A minibinder against a DUF4286 family protein from Sphingobacterium

The starting design was an 81-residue minibinder that laid a helix and a strand against its target, a DUF4286 family protein from Sphingobacterium.

Target sequence: MFLYNVSIIMEDTAHDSLLSWIKGHIQRHEAHDIKLLKMLDTPHEGQTYCLQVLVSNQDEIVKFQQEVLQEIQTLLGAEYAEKAFIFDSTMQYIDQV

Starting design: NLTWDEAVDLVKSTARETRRRVRKAFGADDPAAGSANLLVQMRVDDGTIELTLIAYGLTDEQKARASEIFNEVARELLANQ

This is the structural model for those sequences.
């Protein structure tokens, strides 16, 4: 069981428009059960939001990247260059027992 | 081992310098080489850090040149870690 995380760092000038678009984008992709989180304690400029999905395997990550992430990447490169940045990572759940 | 702040600064610095060098290499009058067509992304997998250039609206030749410049910038900035 894995958590795929996409962090989007946005300048204050881009915040309202980009966050509004991201919320709508998430709603159009309800099947992915995407969680939207705001990072509260960031020492850098701007705001950081995370899109997170719980996945069983790499194929589900690739599907999310193709169906959801690619359009975000296109938007950032076209309209938010130098105003927003993407980080992604995959984390594995560790058994506590 | 990068802190979150160091990772953010690395992405911003790589993007800024790559766009600056690409603009010089393609010439000031080529709108397809503008900063709006380039995105730098960081991926953290299994304890490794990978920077990726994502380019839109460029020919394959332009993407190849932009990627060469990006790799030079990324190498230089990582060497200063």
């Amino acid at each position: 069981m894995f958590l795929y995380n996409v962090s989007i760092i946005m300048e204050d000038t881009a915040h309202d428009s980009l966050l509004s678009w991201i919320k709508g984008h998430i709603q159009r992709h309800e099947a992915h059960d995407i969680k939207l989180l705001k990072m509260l304690d960031t020492p850098h400029e701007g705001q950081t939001y995370c899109l997170q999905v719980l996945v069983s395997n790499q194929d589900e990550i690739v599907k999310f990247q193709q169906e959801v992430l690619q359009e975000i990447q296109t938007l950032l490169g076209a309209e938010y260059a130098e105003k927003a940045f993407i980080f992604d990572s995959t984390m594995q759940y560790i058994d506590q027992v | 081992n990068l802190t979150w702040d160091e990772a953010v600064d690395l992405v911003k610095s790589t993007a800024r310098e790559t766009r600056r060098r690409v603009r010089k290499a393609f010439g000031a009058d080529d709108p397809a080489a503008g900063s709006a067509n380039l995105l730098v992304q960081m991926r953290v997998d299994d304890g490794t850090i990978e920077l990726t250039l994502i380019a839109y609206g460029l020919t394959d030749e332009q993407k190849a040149r932009a990627s060469e410049i990006f790799n030079e910038v990324a190498r230089e900035l990582l060497a200063n870690q």

The binder's first strand paired with a target strand, Met42 and Val44 forming backbone hydrogen bonds along the target's Ile86 to Asp88 stretch. From the first helix, Trp4, Val8, Val11 and Lys12 covered a largely hydrophobic patch made of target Ile9, His44, Phe85 and Phe87. All structures and binding changes described here were computed, and none was confirmed by measurement.

For V11L, in the first helix, the model expected binding to rise sharply. Valine had touched target Phe85 and Phe87, whereas leucine met only Phe85. Around it, however, binder Ala15 reached Phe85, Arg16 formed a salt bridge with target Glu11, and Leu39 met target Ile86. The longer side chain probably improved the seating of the whole binder. This mutant became the best design so far.

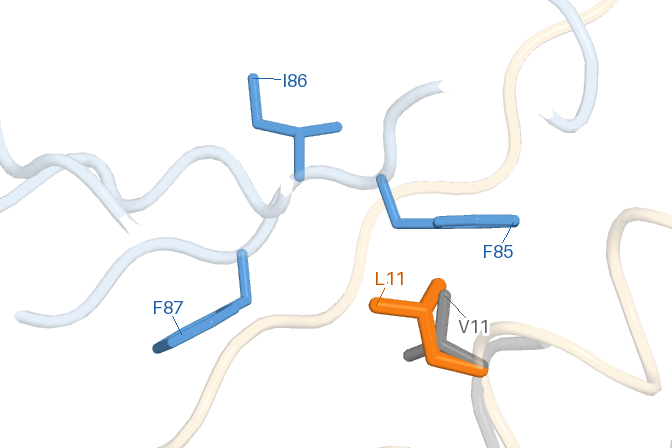
V11L, with the old side chain in gray, the new one in orange, and target Phe85, Ile86 and Phe87 in blue. Throughout, dashed lines are the polar contacts of just the one model drawn; some don't hold up in repeat predictions, and the text doesn't count them.

R16Y and L38A together greatly weakened predicted binding. On the helix, Tyr16 kept arginine's contact with target Glu82 and added Phe85, but gave up the Glu11 salt bridge, while binder Arg19 lost its packing against Glu82. On the first strand, Leu38 had only grazed target Gly77, and alanine made no lasting contact. The lost charge pair is a plausible cause, though neither mutation was tested alone. Both were discarded.

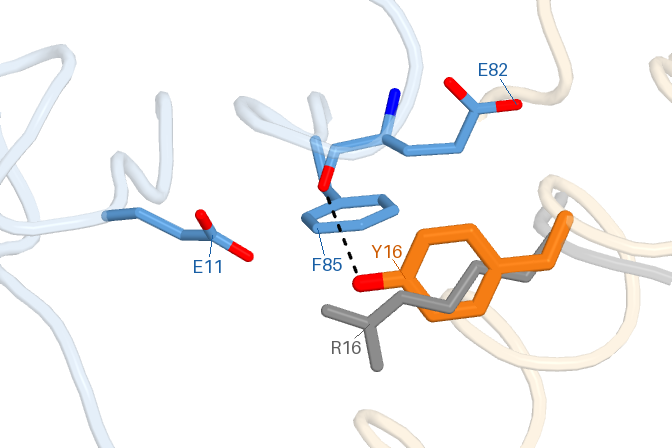
R16Y beside target Glu11, Glu82 and Phe85.

With L11F, the binder's affinity was predicted to fall steeply. Leucine had rested against target Phe85, but the phenylalanine mutant could not be placed reliably on the target. A rigid ring may have been too bulky for this site, and leucine stayed.

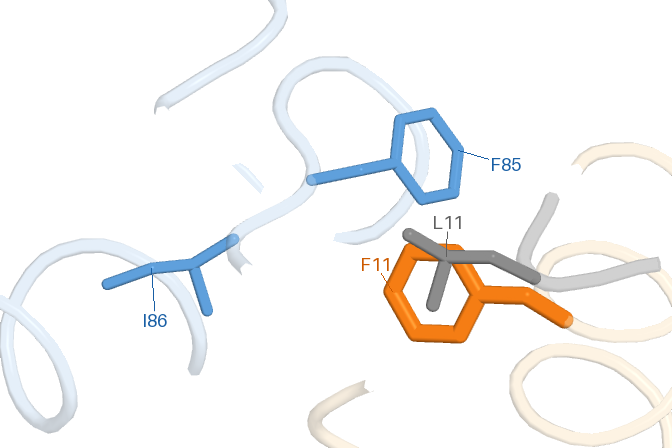
L11F beside target Phe85 and Ile86.

For Y56L, in the second strand, the model expected binding to hold. Tyrosine had lain against Gln73 and Thr74 on a target helix, and leucine kept only Thr74. The ring thus seemed dispensable, but the mutation offered no advantage and was not kept.

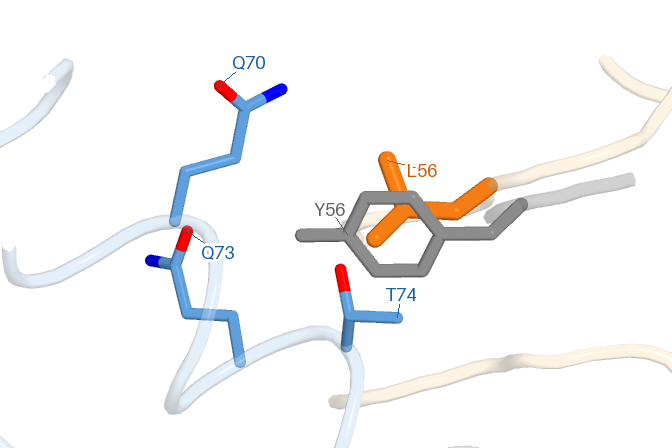
Y56L near target Gln70, Gln73 and Thr74.

L38F left computed binding essentially unchanged. Like leucine, phenylalanine merely brushed target Gly77, suggesting that a larger side chain found little to bury here. Elsewhere, binder Trp4 lost contact with target Pro43, and Arg19 lost its salt bridge to target Glu82, at no evident cost. Leu38 was retained.

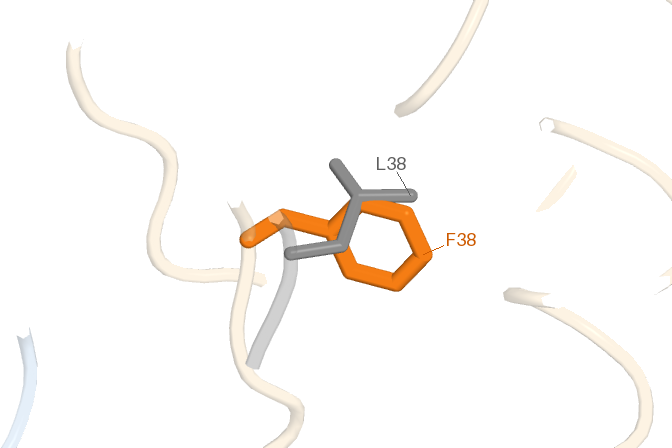
L38F, with no target residue close enough to be drawn.

When the binder carried V8H, its predicted affinity dropped sharply. Valine had fitted from the helix against target Ile9 and His44, and with histidine no dependable complex emerged. A larger, polar ring probably suited this close hydrophobic contact poorly, and it was rejected.

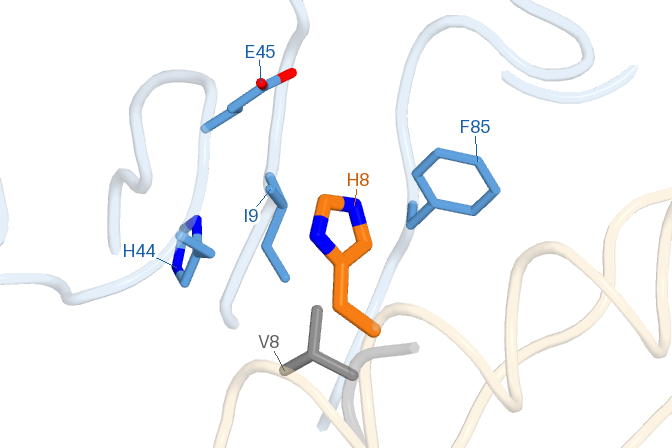
V8H among target Ile9, His44, Glu45 and Phe85.

For R19Y with M42F, the model expected a large fall in binding. Arg19, on the helix, had touched target Ala81 and formed a salt bridge with Glu82, while tyrosine simply leaned on Glu82. Phe42 preserved methionine's backbone hydrogen bonds and its contact with target Phe87. Either the missing charge or the added bulk could have been responsible, and neither mutation went forward.

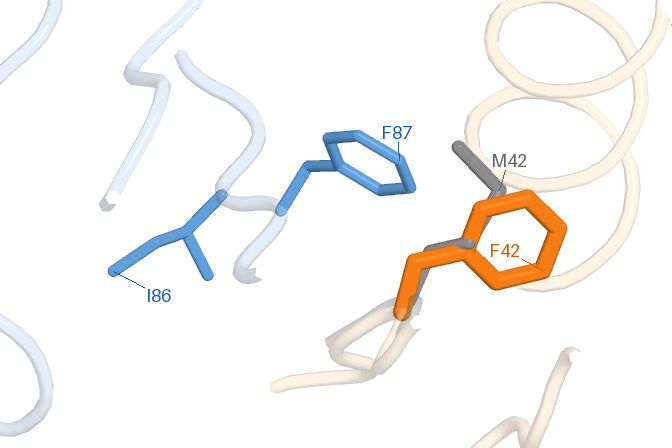
M42F beside target Ile86 and Phe87.

A36P and R43D together left modelled binding about the same. Loop position 36 made no persistent contact as either residue. On the first strand, Arg43 had formed a salt bridge with target Asp88, and aspartate put a like charge beside it instead. A new hydrogen bond from binder Tyr56 to the backbone of target Gln73 may have compensated, or the bridge may have been worth little. The pair was not adopted.

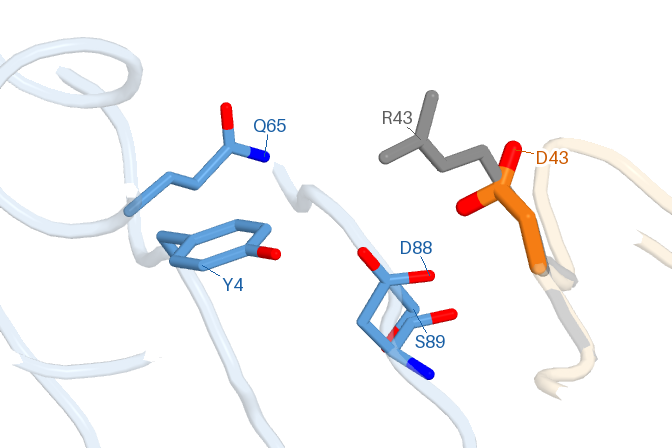
R43D near the target's Tyr4, Gln65, Asp88 and Ser89.

With K12Y in the helix, affinity was expected to fall greatly. Lysine had lain along target Phe85 and donated a hydrogen bond to the backbone of target Glu45, whereas the mutant had no trustworthy bound arrangement. Tyrosine presumably could not replace a flexible chain that combined hydrocarbon contact with a charged tip. Lys12 remained.

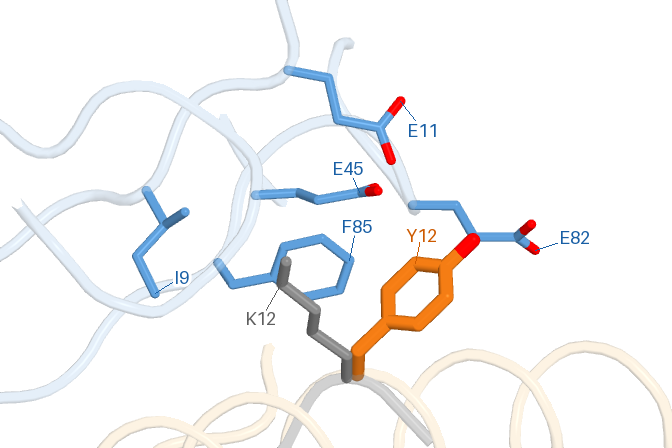
K12Y laid onto the earlier design's pose, near target Ile9, Glu11, Glu45, Glu82 and Phe85.

For L11W with R19Y, the model expected much weaker binding. Leu11 had met target Phe85, and Arg19 target Ala81 and Glu82, but the mutant's placement was too uncertain to assign new contacts. The result agreed with L11F in suggesting limited room at position 11, although Tyr19 may have contributed. Both mutations were dropped.

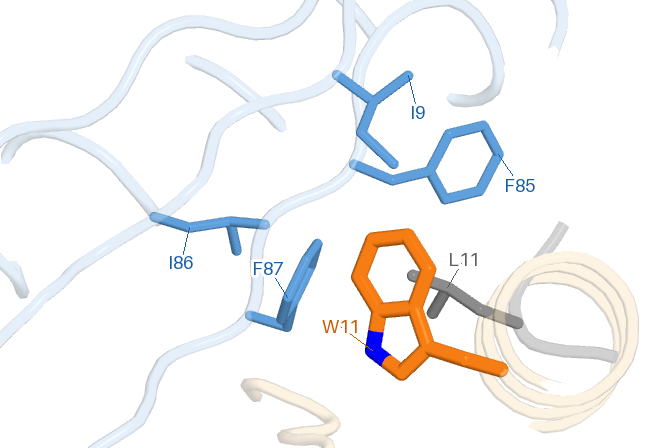
L11W among target Ile9, Phe85, Ile86 and Phe87.

R43H strengthened predicted binding. Histidine stayed against target Asp88 and replaced arginine's salt bridge with a hydrogen bond. Together with the tolerated aspartate, this suggested that the site did not require a positive charge, and that a compact hydrogen-bond donor served it better than a long, mobile one. The best design so far now carried V11L and R43H.

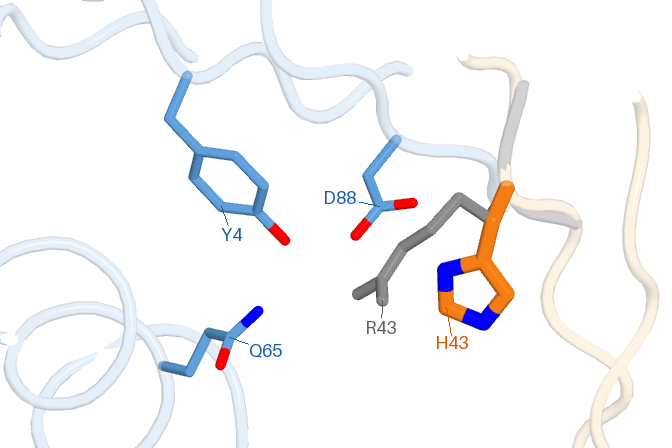
R43H near the target's Tyr4, Gln65 and Asp88.

When the binder carried D9S, its computed affinity held steady. Neither aspartate nor serine engaged the target consistently from this helix position, which probably explains why removing the charge mattered little. Asp9 was kept.

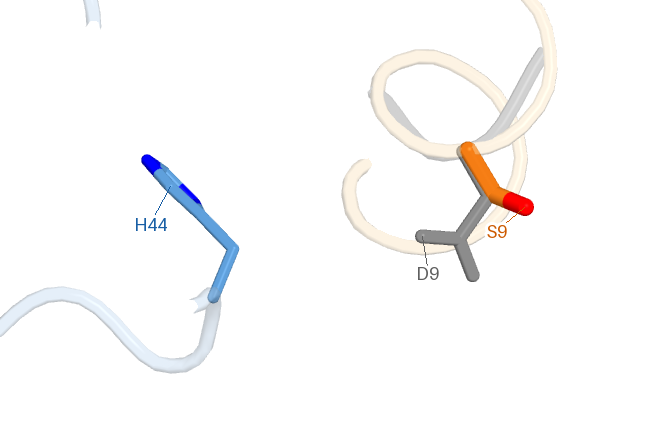
D9S with target His44.

For M42Q, the model expected binding to fall steeply. Methionine had touched target Phe87 while its backbone paired with Ile86 and Asp88, and the glutamine mutant found no convincing position on the target. Since the side chains are similar in length, placing a polar amide by the aromatic ring was the likely problem. Methionine stayed.

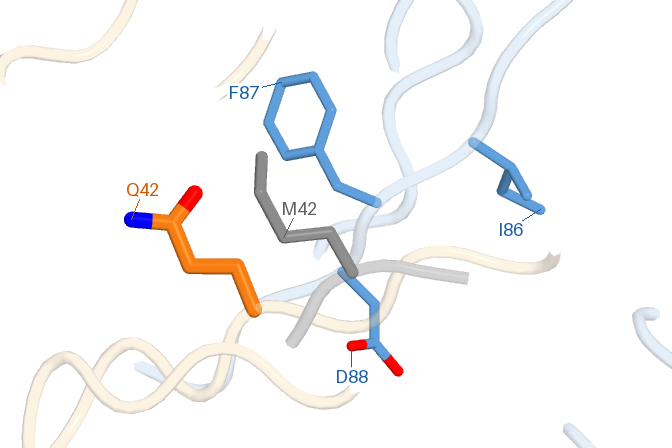
M42Q laid onto the earlier design's pose, beside target Ile86, Phe87 and Asp88.

W4Y and D5E, at the start of the helix, together strengthened modelled binding. In the best design so far, Trp4 had touched target Pro43 and Phe87. Tyrosine kept these contacts and also reached target His44, forming a hydrogen bond with it. Glu5 lay against Pro43 as aspartate had, and binder Leu11 now met Phe87. The contacts point toward the smaller ring as the cause, but the mutations were not separated. Both were carried forward.

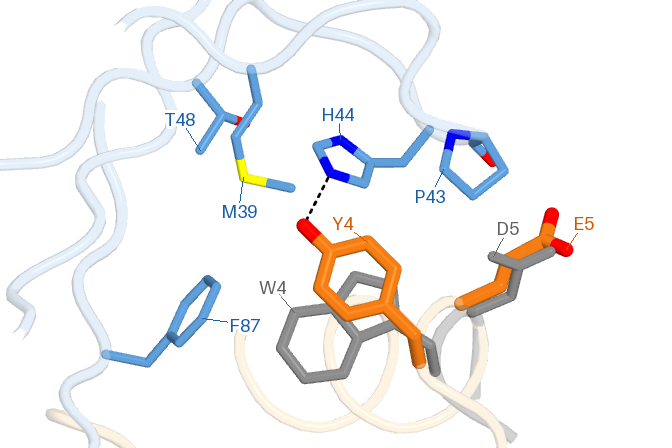
W4Y and D5E near target Met39, Pro43, His44, Thr48 and Phe87.

With V8M, affinity was predicted to fall. Methionine kept valine's contact with target Ile9 but exchanged His44 for Phe87, while binder Leu11 lost Phe87 and Glu5 lost target Pro43. The longer chain may have displaced its neighbours, which, as with V8H, suggested a site sized for a small residue. Valine was retained.

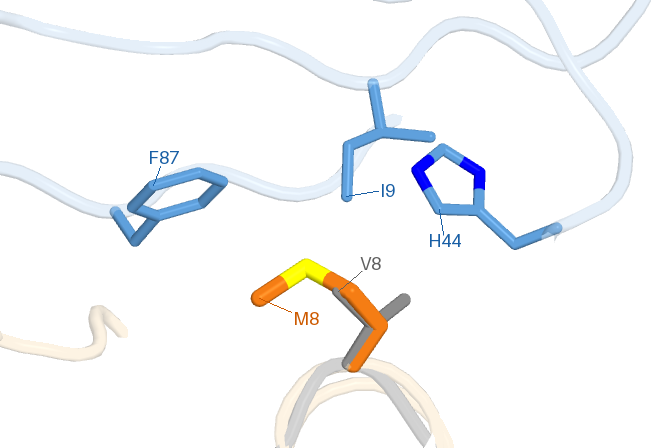
V8M beside target Ile9, His44 and Phe87.

For D45N, in the first strand, the model expected binding to hold. Asparagine preserved aspartate's hydrogen bond to the backbone of target Thr90, so that interaction apparently needed no charge. Binder Glu5 lost its contact with target Pro43, and the mutation was not adopted.

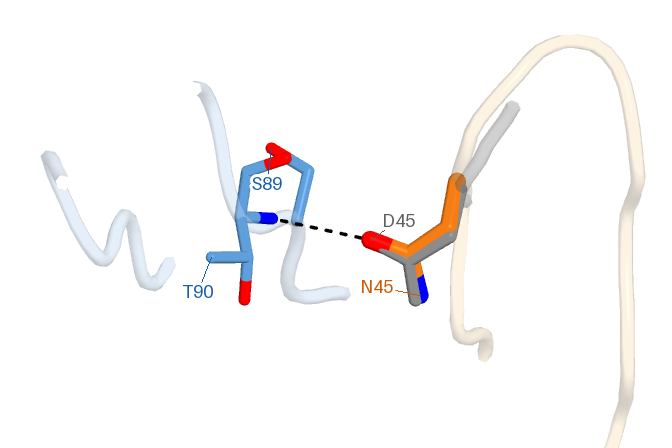
D45N beside target Ser89 and Thr90.

M42I greatly weakened predicted binding. Where methionine had joined the strand pairing and touched target Phe87, isoleucine gave no reliably docked structure and was rejected. Hydrophobicity alone was apparently insufficient, and methionine's unbranched, flexible shape may also have mattered.

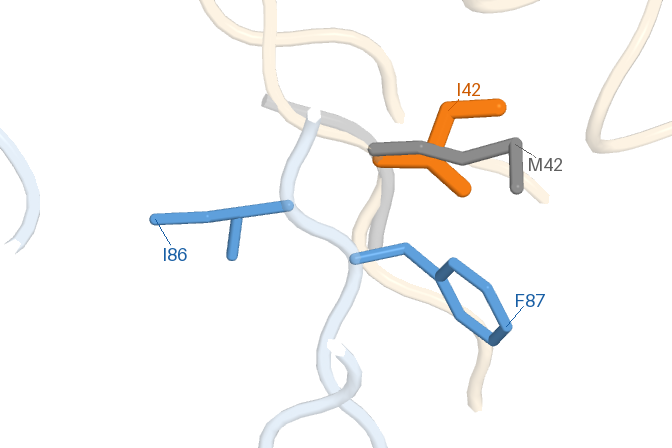
M42I beside target Ile86 and Phe87.

The best design overall carried W4Y, D5E, V11L and R43H. It had a confidently modelled interface and was predicted to bind far better than the starting design.

Final sequence: NLTYEEAVDLLKSTARETRRRVRKAFGADDPAAGSANLLVQMHVDDGTIELTLIAYGLTDEQKARASEIFNEVARELLANQ

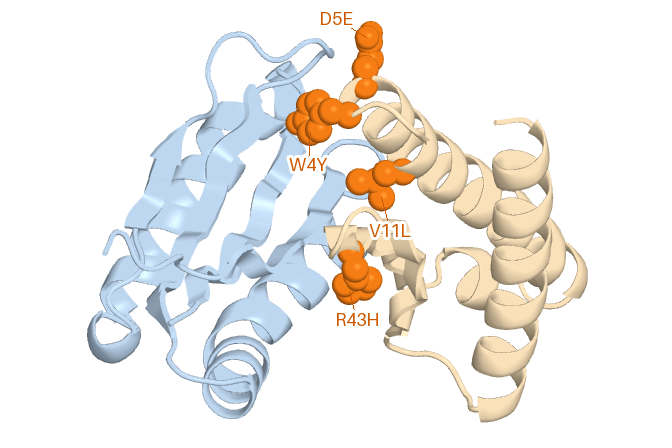
The whole final complex, with the target in pale blue, the binder in pale orange, and the side chains that differ from the start as orange spheres.

The predictions favored a binder that paired its strand with target Ile86 to Asp88 and covered Ile9, Phe85 and Phe87 with closely sized aliphatic side chains. On the binder, that meant a small valine at 8, leucine at 11 and an unbranched methionine at 42. Around this core they favored polar partners: binder Tyr4, accompanied by Glu5, at the target's Pro43 and His44 loop, Lys12 at the backbone of target Glu45, and His43 at target Asp88. Binder Arg16 and Arg19 appeared worth keeping opposite target Glu11 and Glu82, although they were replaced only in double mutants.

Binder positions 9, 36, 38, 45 and 56 each accepted a change with little predicted effect. The choices to avoid were rings at 8, 11 or 12, a longer chain at 8, and a polar or branched side chain at 42.